Q: The target is a class I adenylate-forming enzyme family protein from Actinomycetes.

Target sequence: TKDADGYYTIVDRKKDLIIRGGYNVYPREVEEILYQHPAVAEAAVIGIQHAELGEEVGAAVALKPGAEVDPEELKNFVRDRLAAYKYPRSVWLVDALPKGPTGKILRRKVERSE

Starting antibody Fv, numbered sequentially along each chain: VH: QVQLVQSGAEVKKPGSSVKVSCKASGYTSTYATIHWVRQAPGQGLEWMGWILLYNGATQYNEKFKGRVTITADKSTSTAYMELSSLRSEDTAVYYCARVTNGRAYWGQGTTVTVSS VL: DIQMTQSPSSLSASVGDRVTITCKASQNVEEFVAWYQQKPGKAPKSLISSASTLHSGVPSRFSGSGSGTDFTLTISSLQPEDFATYFCQQDFSNPRTFGQGTKVEIK

A model of the two together, with the target as the first chain:
């Protein structure tokens, strides 16, 4: 259906599907794996514009208080647990993820850091 | 140091089931992802599926879906693979493996022989 | 399913020889190919991940290369402990699949 602004693109919707080089990647599947990492408090998986693949997989991650983790560890955590086309090639750490009035994470407002 | 210790060899009749255990010890065993792979005599390796010990999440190779059940006991850091409706072609060595950063650490293998 | 085809299926070589084993994927798997060594009666041992990343503790005479569909494992100077069967494996897509193996035998 049409939203309030009437605008749809794969990037703008930040929906339940990333198409990476013809392969379907579901952000929730990747997020659920990321949530299993002991350092992770919140995660939002999004598609990033990619010249050759159409989209690449990226993830914004907020860590638990006092936790420290190399973003490469988070990438490998997913890689070890899912098919390799699904793991995020970019992981950036954020203080907090953007949320709506109900407190739910708004994937469409997640911005790549760098 | 991560170690994976599997249950002992089994001889089974066609139509029965087998349940193989794989106990993970050492660092991070609660968060380990355990893969199951089998190797029939003189054959290559065949991936069966994986389980995340922490929460029991699984994925299966479609070839085995319906006959294989992978489970875990988080309190003992043990994964289990049960294969039902055994046939002679299920005769193989069954391995569990922990995969970390693309490197697999393998259990010693469990020989399952299916014969009438 | 992505089929992994190794060649040769077996080879005979002498200590000191350079050995090359190839692996071809039925479709693009990017760099997501691993190599394993297996000795008789033993579990496989990881040698290389991501086509070319040598795991710690693996001798430097082992190297891997390739991307896309064509991959190579090279042993630069074969040692007595290297006589084994070698497998490639893709983890780009599930199900993860293995090559049929290459047996390296003493000549």

A: All structures and binding changes here are computed predictions, unconfirmed by measurement.

Q: With tyrosine in place of VH Asn55 and proline in place of VL Phe92, is the mutant predicted to bind better or worse than the start?

A: Worse. These positions lie in CDR-H2 and CDR-L3, but neither design settles into a reliable pose, so no contacts explain the drop. The start stays.

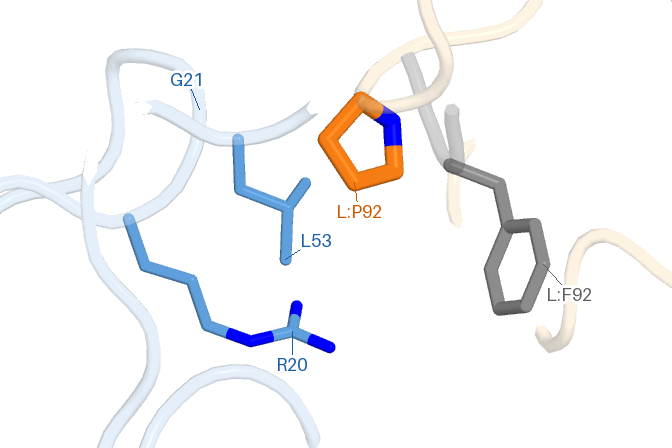
Proline (orange) in place of VL Phe92 (gray), with target Arg20, Gly21 and Leu53 (blue), and the old binder overlaid on the new pose. In every panel, a dashed line is a polar contact in that particular model; the text counts only contacts that most of the models share.

Q: What's the predicted verdict on asparagine in place of VH Tyr54 and glutamate in place of VH Thr100?

A: Favorable: stronger binding. A credible pose emerges, with Asn54 in CDR-H2 grazing target Gln36 and Glu100 in CDR-H3 grazing target Asp80. Such light contacts explain little. Both mutations carry forward.

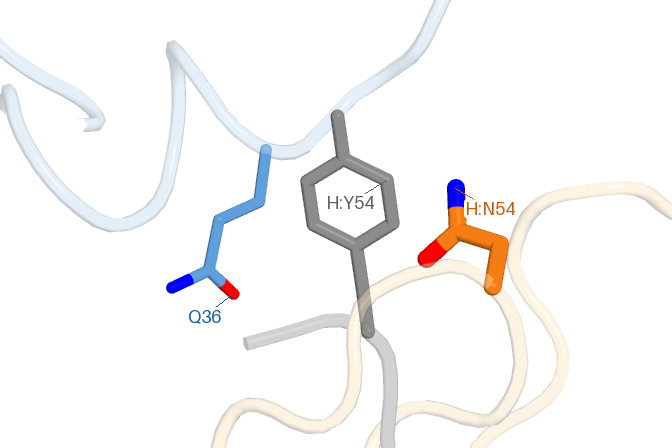
Asparagine in place of VH Tyr54, with target Gln36.

Q: How do tyrosine in place of VH Leu52 and leucine in place of VH Asn101 fare in the model?

A: Far worse than the best design so far, so both are dropped. Leu52 rests against target Gln36, and Asn101 makes a backbone hydrogen bond to target Asp80. The mutant has no dependable pose. The ring may crowd the helix surface, or leucine may unsettle CDR-H3.

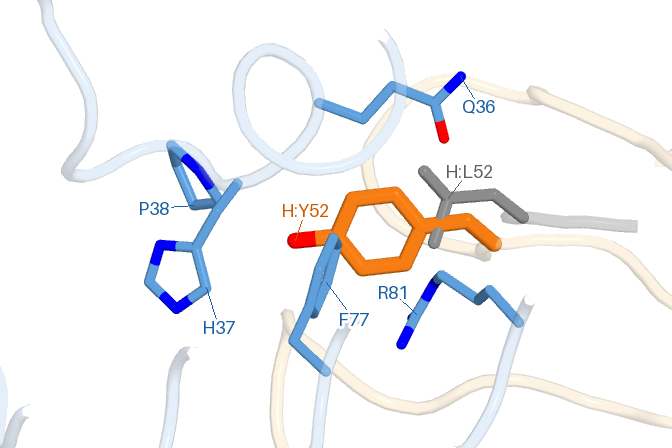
Tyrosine in place of VH Leu52, with target Gln36, His37, Pro38, Phe77 and Arg81.

Q: Would leucine in place of VL Asp91 and lysine in place of VL Asn94 make predicted binding worse or better?

A: Much worse, and neither is kept. In CDR-L3, Asp91 forms a salt bridge with target Arg79 and a backbone hydrogen bond with Ala84, while Asn94 skims target Leu82 and Ala83. The mutant's pose is uncertain. Removing a negative charge and adding a positive one probably suits this arginine-rich surface poorly.

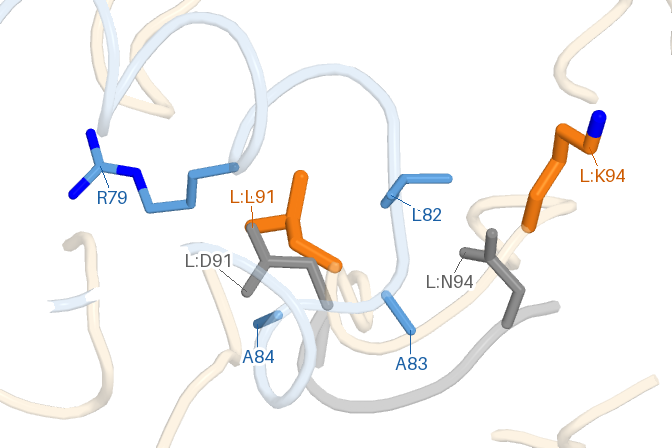
Leucine in place of VL Asp91 and lysine in place of VL Asn94, with target Arg79, Leu82, Ala83 and Ala84.

Q: In the model, do phenylalanine in place of VH Thr33 and leucine in place of VL Arg96 tighten or loosen the complex?

A: They loosen it greatly and are discarded. Thr33 in CDR-H1 touches and hydrogen-bonds to target Arg81; Arg96 in CDR-L3 bonds to the backbone of target Arg79 and Asp80. Neither new side chain can hydrogen-bond, which may be why no clear pose remains.

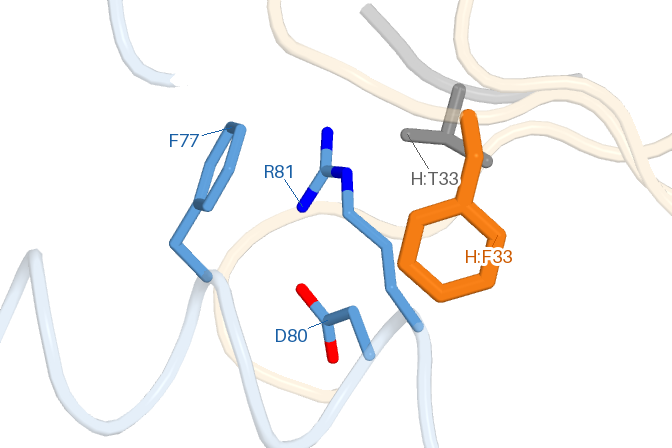
Phenylalanine in place of VH Thr33, overlaid on the earlier pose, with target Phe77, Asp80 and Arg81.

Q: Are threonine in place of VH Asn55 and glutamine in place of VL Ser50 bad news for predicted binding?

A: No, it rises sharply, and both carry forward. Thr55 sits against target Gln36, which Asn55 only brushes. Gln50 in CDR-L2 keeps serine's hydrogen bond to target Arg79 and also lies along it. VH Trp50 trades target Ile33 and a bond to the Arg81 backbone for Leu82, while VH Val99 leaves target Asp80. Closer packing may help, but neither mutation can be credited alone.

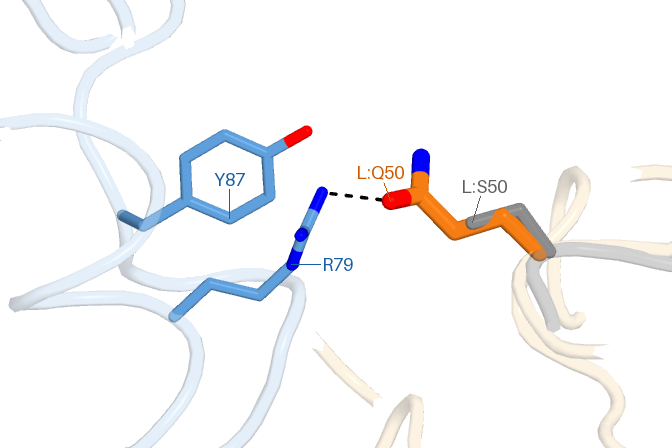
Glutamine in place of VL Ser50, with target Arg79 and Tyr87.

Q: With tyrosine in place of VH Asn54 and leucine in place of VL Asp91, is binding expected to be better or worse?

A: Worse, so the best design so far stands. Tyr54 loses asparagine's faint contact with target Gln36, while Leu91 keeps the backbone bond to target Ala84. VH Trp50 swings from target Leu82 back to Arg81, and VH Val99 regains target Asp80. Losing aspartate's charge may again matter.

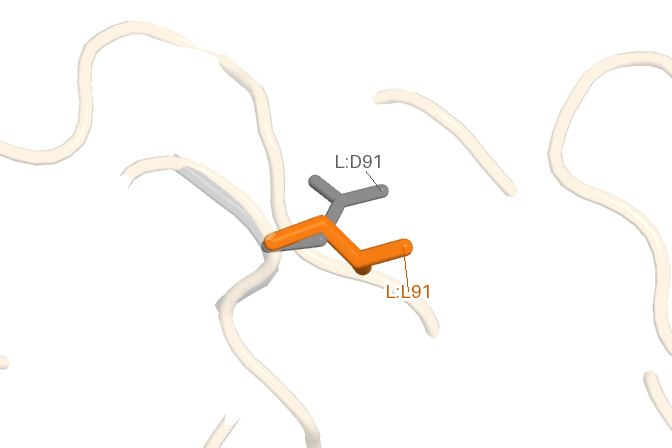
Leucine in place of VL Asp91, with no target residue near enough to draw.

Q: What's the computed verdict on tyrosine in place of VH Leu52 and alanine in place of VH Gly102?

A: Very unfavorable, and both are dropped. Leu52 lies against target Arg81; tyrosine keeps that and adds Gln36, but VH Trp50 loses target Leu82. Ala102 in CDR-H3 preserves glycine's backbone bond to target Asp80. The ring may displace its neighbors, though the contacts hardly explain so large a fall.

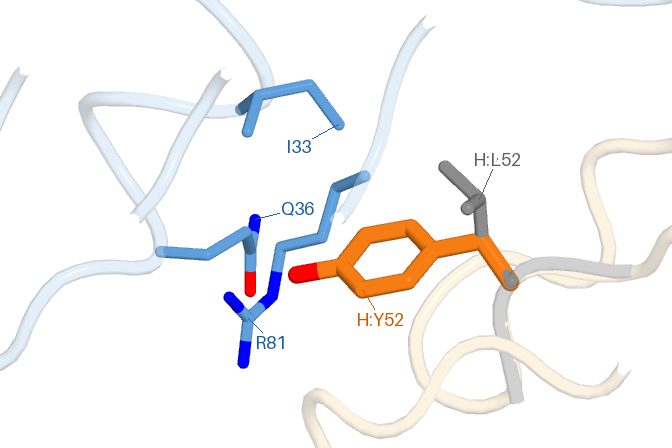
Tyrosine in place of VH Leu52, with target Ile33, Gln36 and Arg81, and the old binder overlaid on the new pose.

Q: How do isoleucine in place of VH Thr33 and serine in place of VL Arg96 fare in the prediction?

A: Far worse; neither stays. Here Thr33 hydrogen-bonds to the backbone of target Asp80, and Arg96 to that of target Leu82. The mutant cannot be placed reliably. Isoleucine lacks the hydroxyl and serine lacks the reach, suggesting again that at least one of these polar anchors matters.

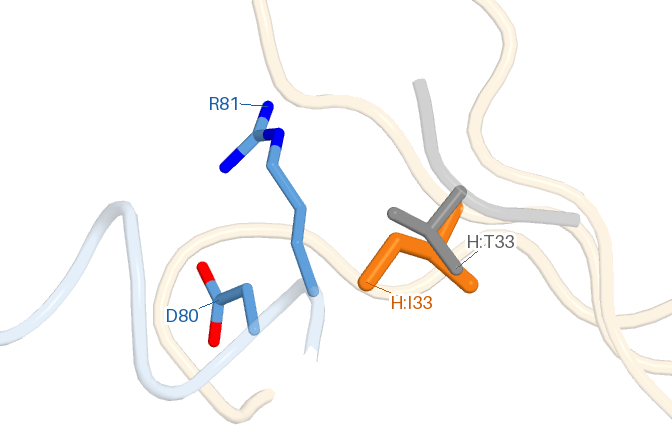
Isoleucine in place of VH Thr33, overlaid on the earlier pose, with target Asp80 and Arg81.

Q: Would valine in place of VH Leu52 and glutamine in place of VL Ser93 make modelled binding worse or better?

A: Much worse, so both are set aside. Leu52 contacts target Arg81, and Ser93 in CDR-L3 nestles against target Tyr85. The mutant has no convincing pose. Valine may be too short, or glutamine too bulky.

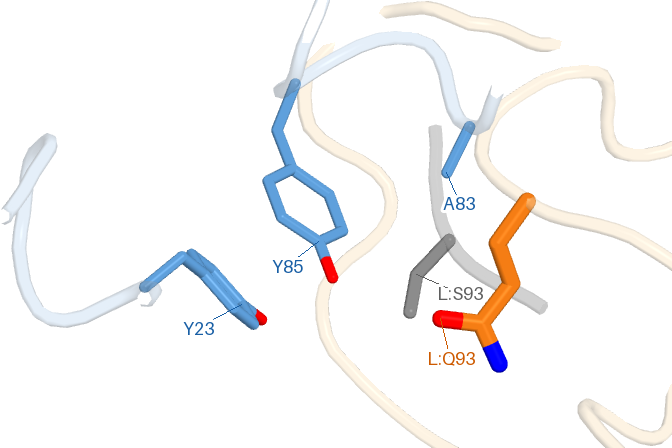
Glutamine in place of VL Ser93, with target Tyr23, Ala83 and Tyr85.

Q: Do phenylalanine in place of VH Ser29 and aspartate in place of VL Asn94 tighten or loosen the modelled complex?

A: They tighten it greatly, and both carry forward. Position 29 in CDR-H1 has no lasting target contact either way, and position 94 still just grazes target Ala83. Elsewhere, VH Leu52 meets target Ile33, VH Val99 regains target Asp80, and VH Trp50 leaves target Arg81. The effect may be indirect: phenylalanine could brace its loop, and aspartate could complement the target's arginines.

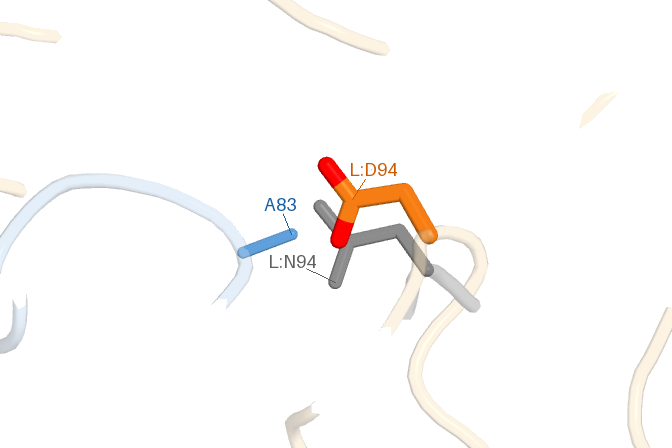
Aspartate in place of VL Asn94, with target Ala83.

Q: Are threonine in place of VH Val99 and serine in place of VL Gln50 bad news for predicted binding?

A: No, it's neutral news, and the best design so far stays. In CDR-H3, threonine matches valine's shape and keeps its contact with target Asp80. Ser50 largely loses glutamine's hold on target Arg79, but VL Phe32 moves against that arginine, perhaps compensating. VH Thr33 gains a bond to the target's Arg81 backbone, while VL Gln27 loses one to target Tyr23.

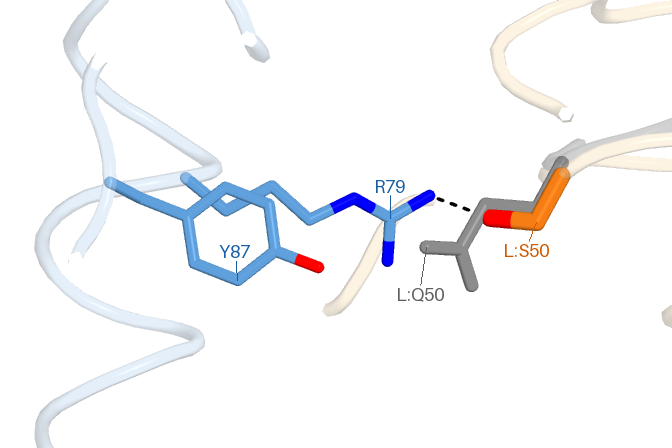
Serine in place of VL Gln50, with target Arg79 and Tyr87.

Q: With tyrosine in place of VH Asn54 and glutamine in place of VH Gly102, is predicted binding better or worse?

A: About the same, so neither is adopted. Tyr54 gives up asparagine's hydrogen bond and packing with target Gln36. Gln102 keeps the backbone bond to target Asp80, adds hydrogen bonds to Asn76 and Asp80, and leans on Arg79. VH Tyr31, VH Trp50 and VL Gln27 lose target Phe77, Leu82 and Tyr23, respectively. Gains and losses may cancel, and position 102 evidently has room for a side chain.

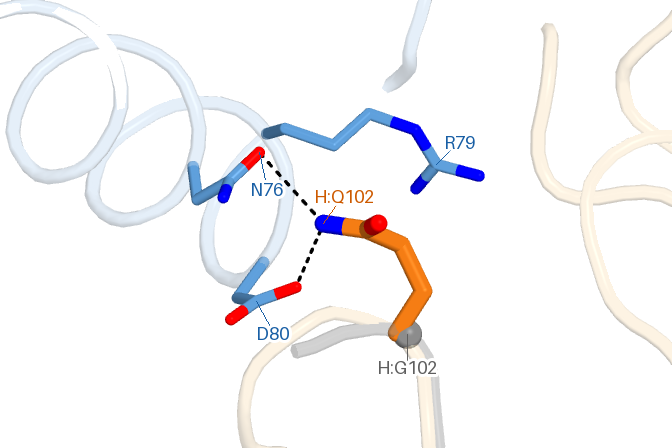
Glutamine in place of VH Gly102, with target Asn76, Arg79 and Asp80.

Q: What's the predicted verdict on tryptophan in place of VH Tyr31 and lysine in place of VL Phe92?

A: Much weaker binding; both are dropped. Tyr31 in CDR-H1 covers target Gln36, Pro38 and Phe77, with a backbone bond to Arg81. Phe92 lies against target Tyr23 and Tyr85, its backbone pairing with Ala84 and Tyr85. No trustworthy pose survives. Tryptophan may be oversized, and lysine replaces aromatic packing with a charge.

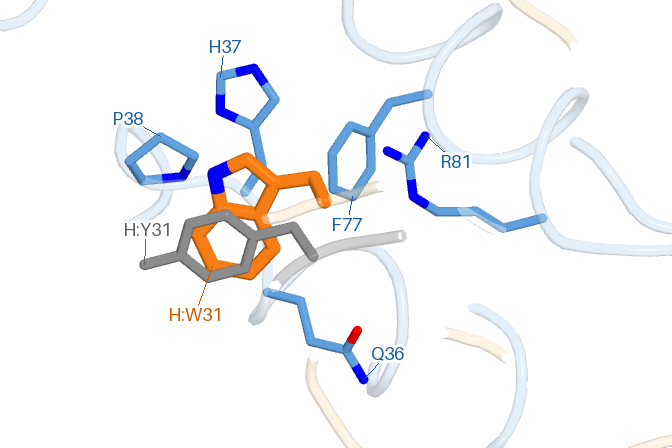
Tryptophan in place of VH Tyr31, with target Gln36, His37, Pro38, Phe77 and Arg81.

Q: How do leucine in place of VL Phe32 and methionine in place of VL Asp94 fare in the model?

A: Far worse, and neither stays. Phe32 in CDR-L1 spans target Ala84 and Tyr87; leucine reaches only Ala84. Met94 sits closer against target Ala83 than aspartate does, and VL Arg96 gains a bond to the target's Leu82 backbone, but VL Ser93 loses target Tyr85. The missing ring or negative charge could be responsible.

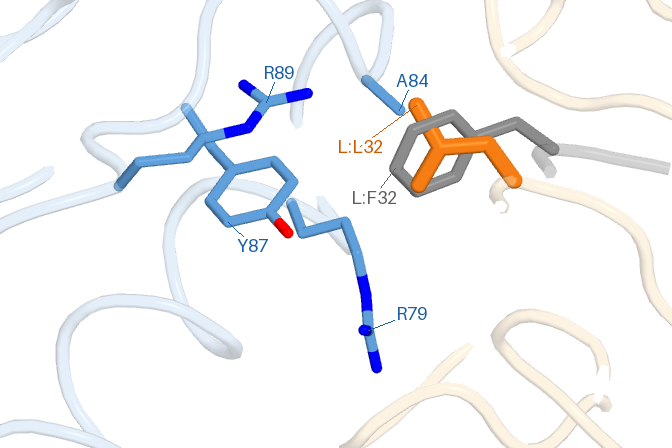
Leucine in place of VL Phe32, with target Arg79, Ala84, Tyr87 and Arg89.

Q: Would methionine in place of VH Tyr31 and tyrosine in place of VL Phe32 make predicted binding worse or better?

A: Neither, so the best design so far stands. Met31 keeps target Pro38 and the backbone bond to Arg81, but loses Gln36 and Phe77. Tyr32 retains target Ala84 and Tyr87, hydrogen-bonds to Tyr87 and Arg89, and touches Arg79, which VL Gln50 no longer rests on. The new hydroxyl may offset the lost packing.

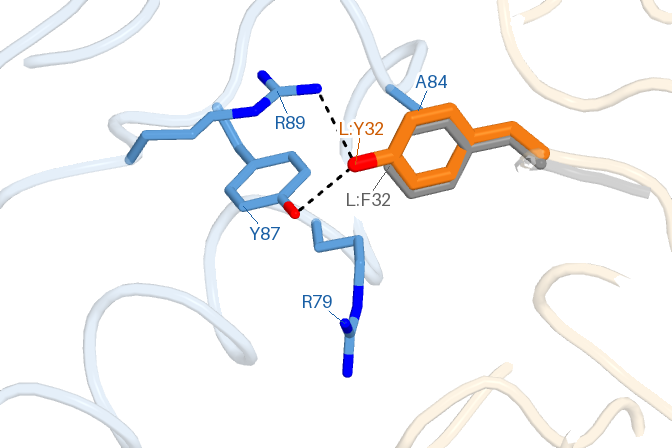
Tyrosine in place of VL Phe32, with target Arg79, Ala84, Tyr87 and Arg89.

Q: Which design comes out best?

A: The one with VH Phe29, Asn54, Thr55 and Glu100, and VL Gln50 and Asp94. It has a confident pose and is predicted to bind far better than the start.

Its sequence: VH: QVQLVQSGAEVKKPGSSVKVSCKASGYTFTYATIHWVRQAPGQGLEWMGWILLNTGATQYNEKFKGRVTITADKSTSTAYMELSSLRSEDTAVYYCARVENGRAYWGQGTTVTVSS VL: DIQMTQSPSSLSASVGDRVTITCKASQNVEEFVAWYQQKPGKAPKSLISQASTLHSGVPSRFSGSGSGTDFTLTISSLQPEDFATYFCQQDFSDPRTFGQGTKVEIK

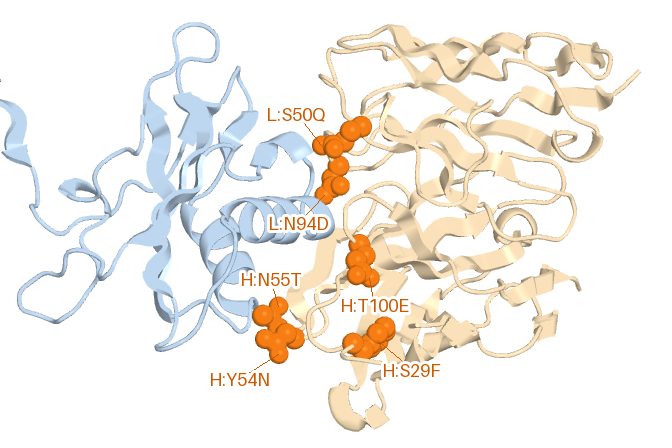
The whole final complex, with the target pale blue, the binder pale orange, and side chains that differ from the start as orange spheres.

Q: What does this target want from a binder?

A: The predictions favor gripping the target from Arg79 to Tyr87 with aromatic rings and backbone hydrogen bonds. VL Phe92 covers target Tyr23 and Tyr85, while phenylalanine or tyrosine at VL 32 covers Ala84 and Tyr87. The backbones of VL Asp91 and Phe92 pair with the target's Ala84 and Tyr85, and those of VH Asn101 and Gly102 hold target Asp80.

Around the target's helices, they favor VH Tyr31 on Pro38 and Phe77, small polar VH Thr33 on Arg81, VH Trp50 on Leu82, medium-sized hydrophobic VH Leu52 on Ile33, and compact polar residues at VH 54 and 55 near Gln36. Acidic side chains seem to suit the light chain: VL Glu30 forms salt bridges with target Arg20 and Arg89, and aspartate is favored at VL 91 and 94.

The predictions argue against resizing VH Leu52, enlarging VL Ser93, removing the rings at VL 32 or 92, adding lysine to CDR-L3, or replacing VH Thr33 and VL Arg96 together. Every mutant changes two positions, so each single-residue preference remains an inference.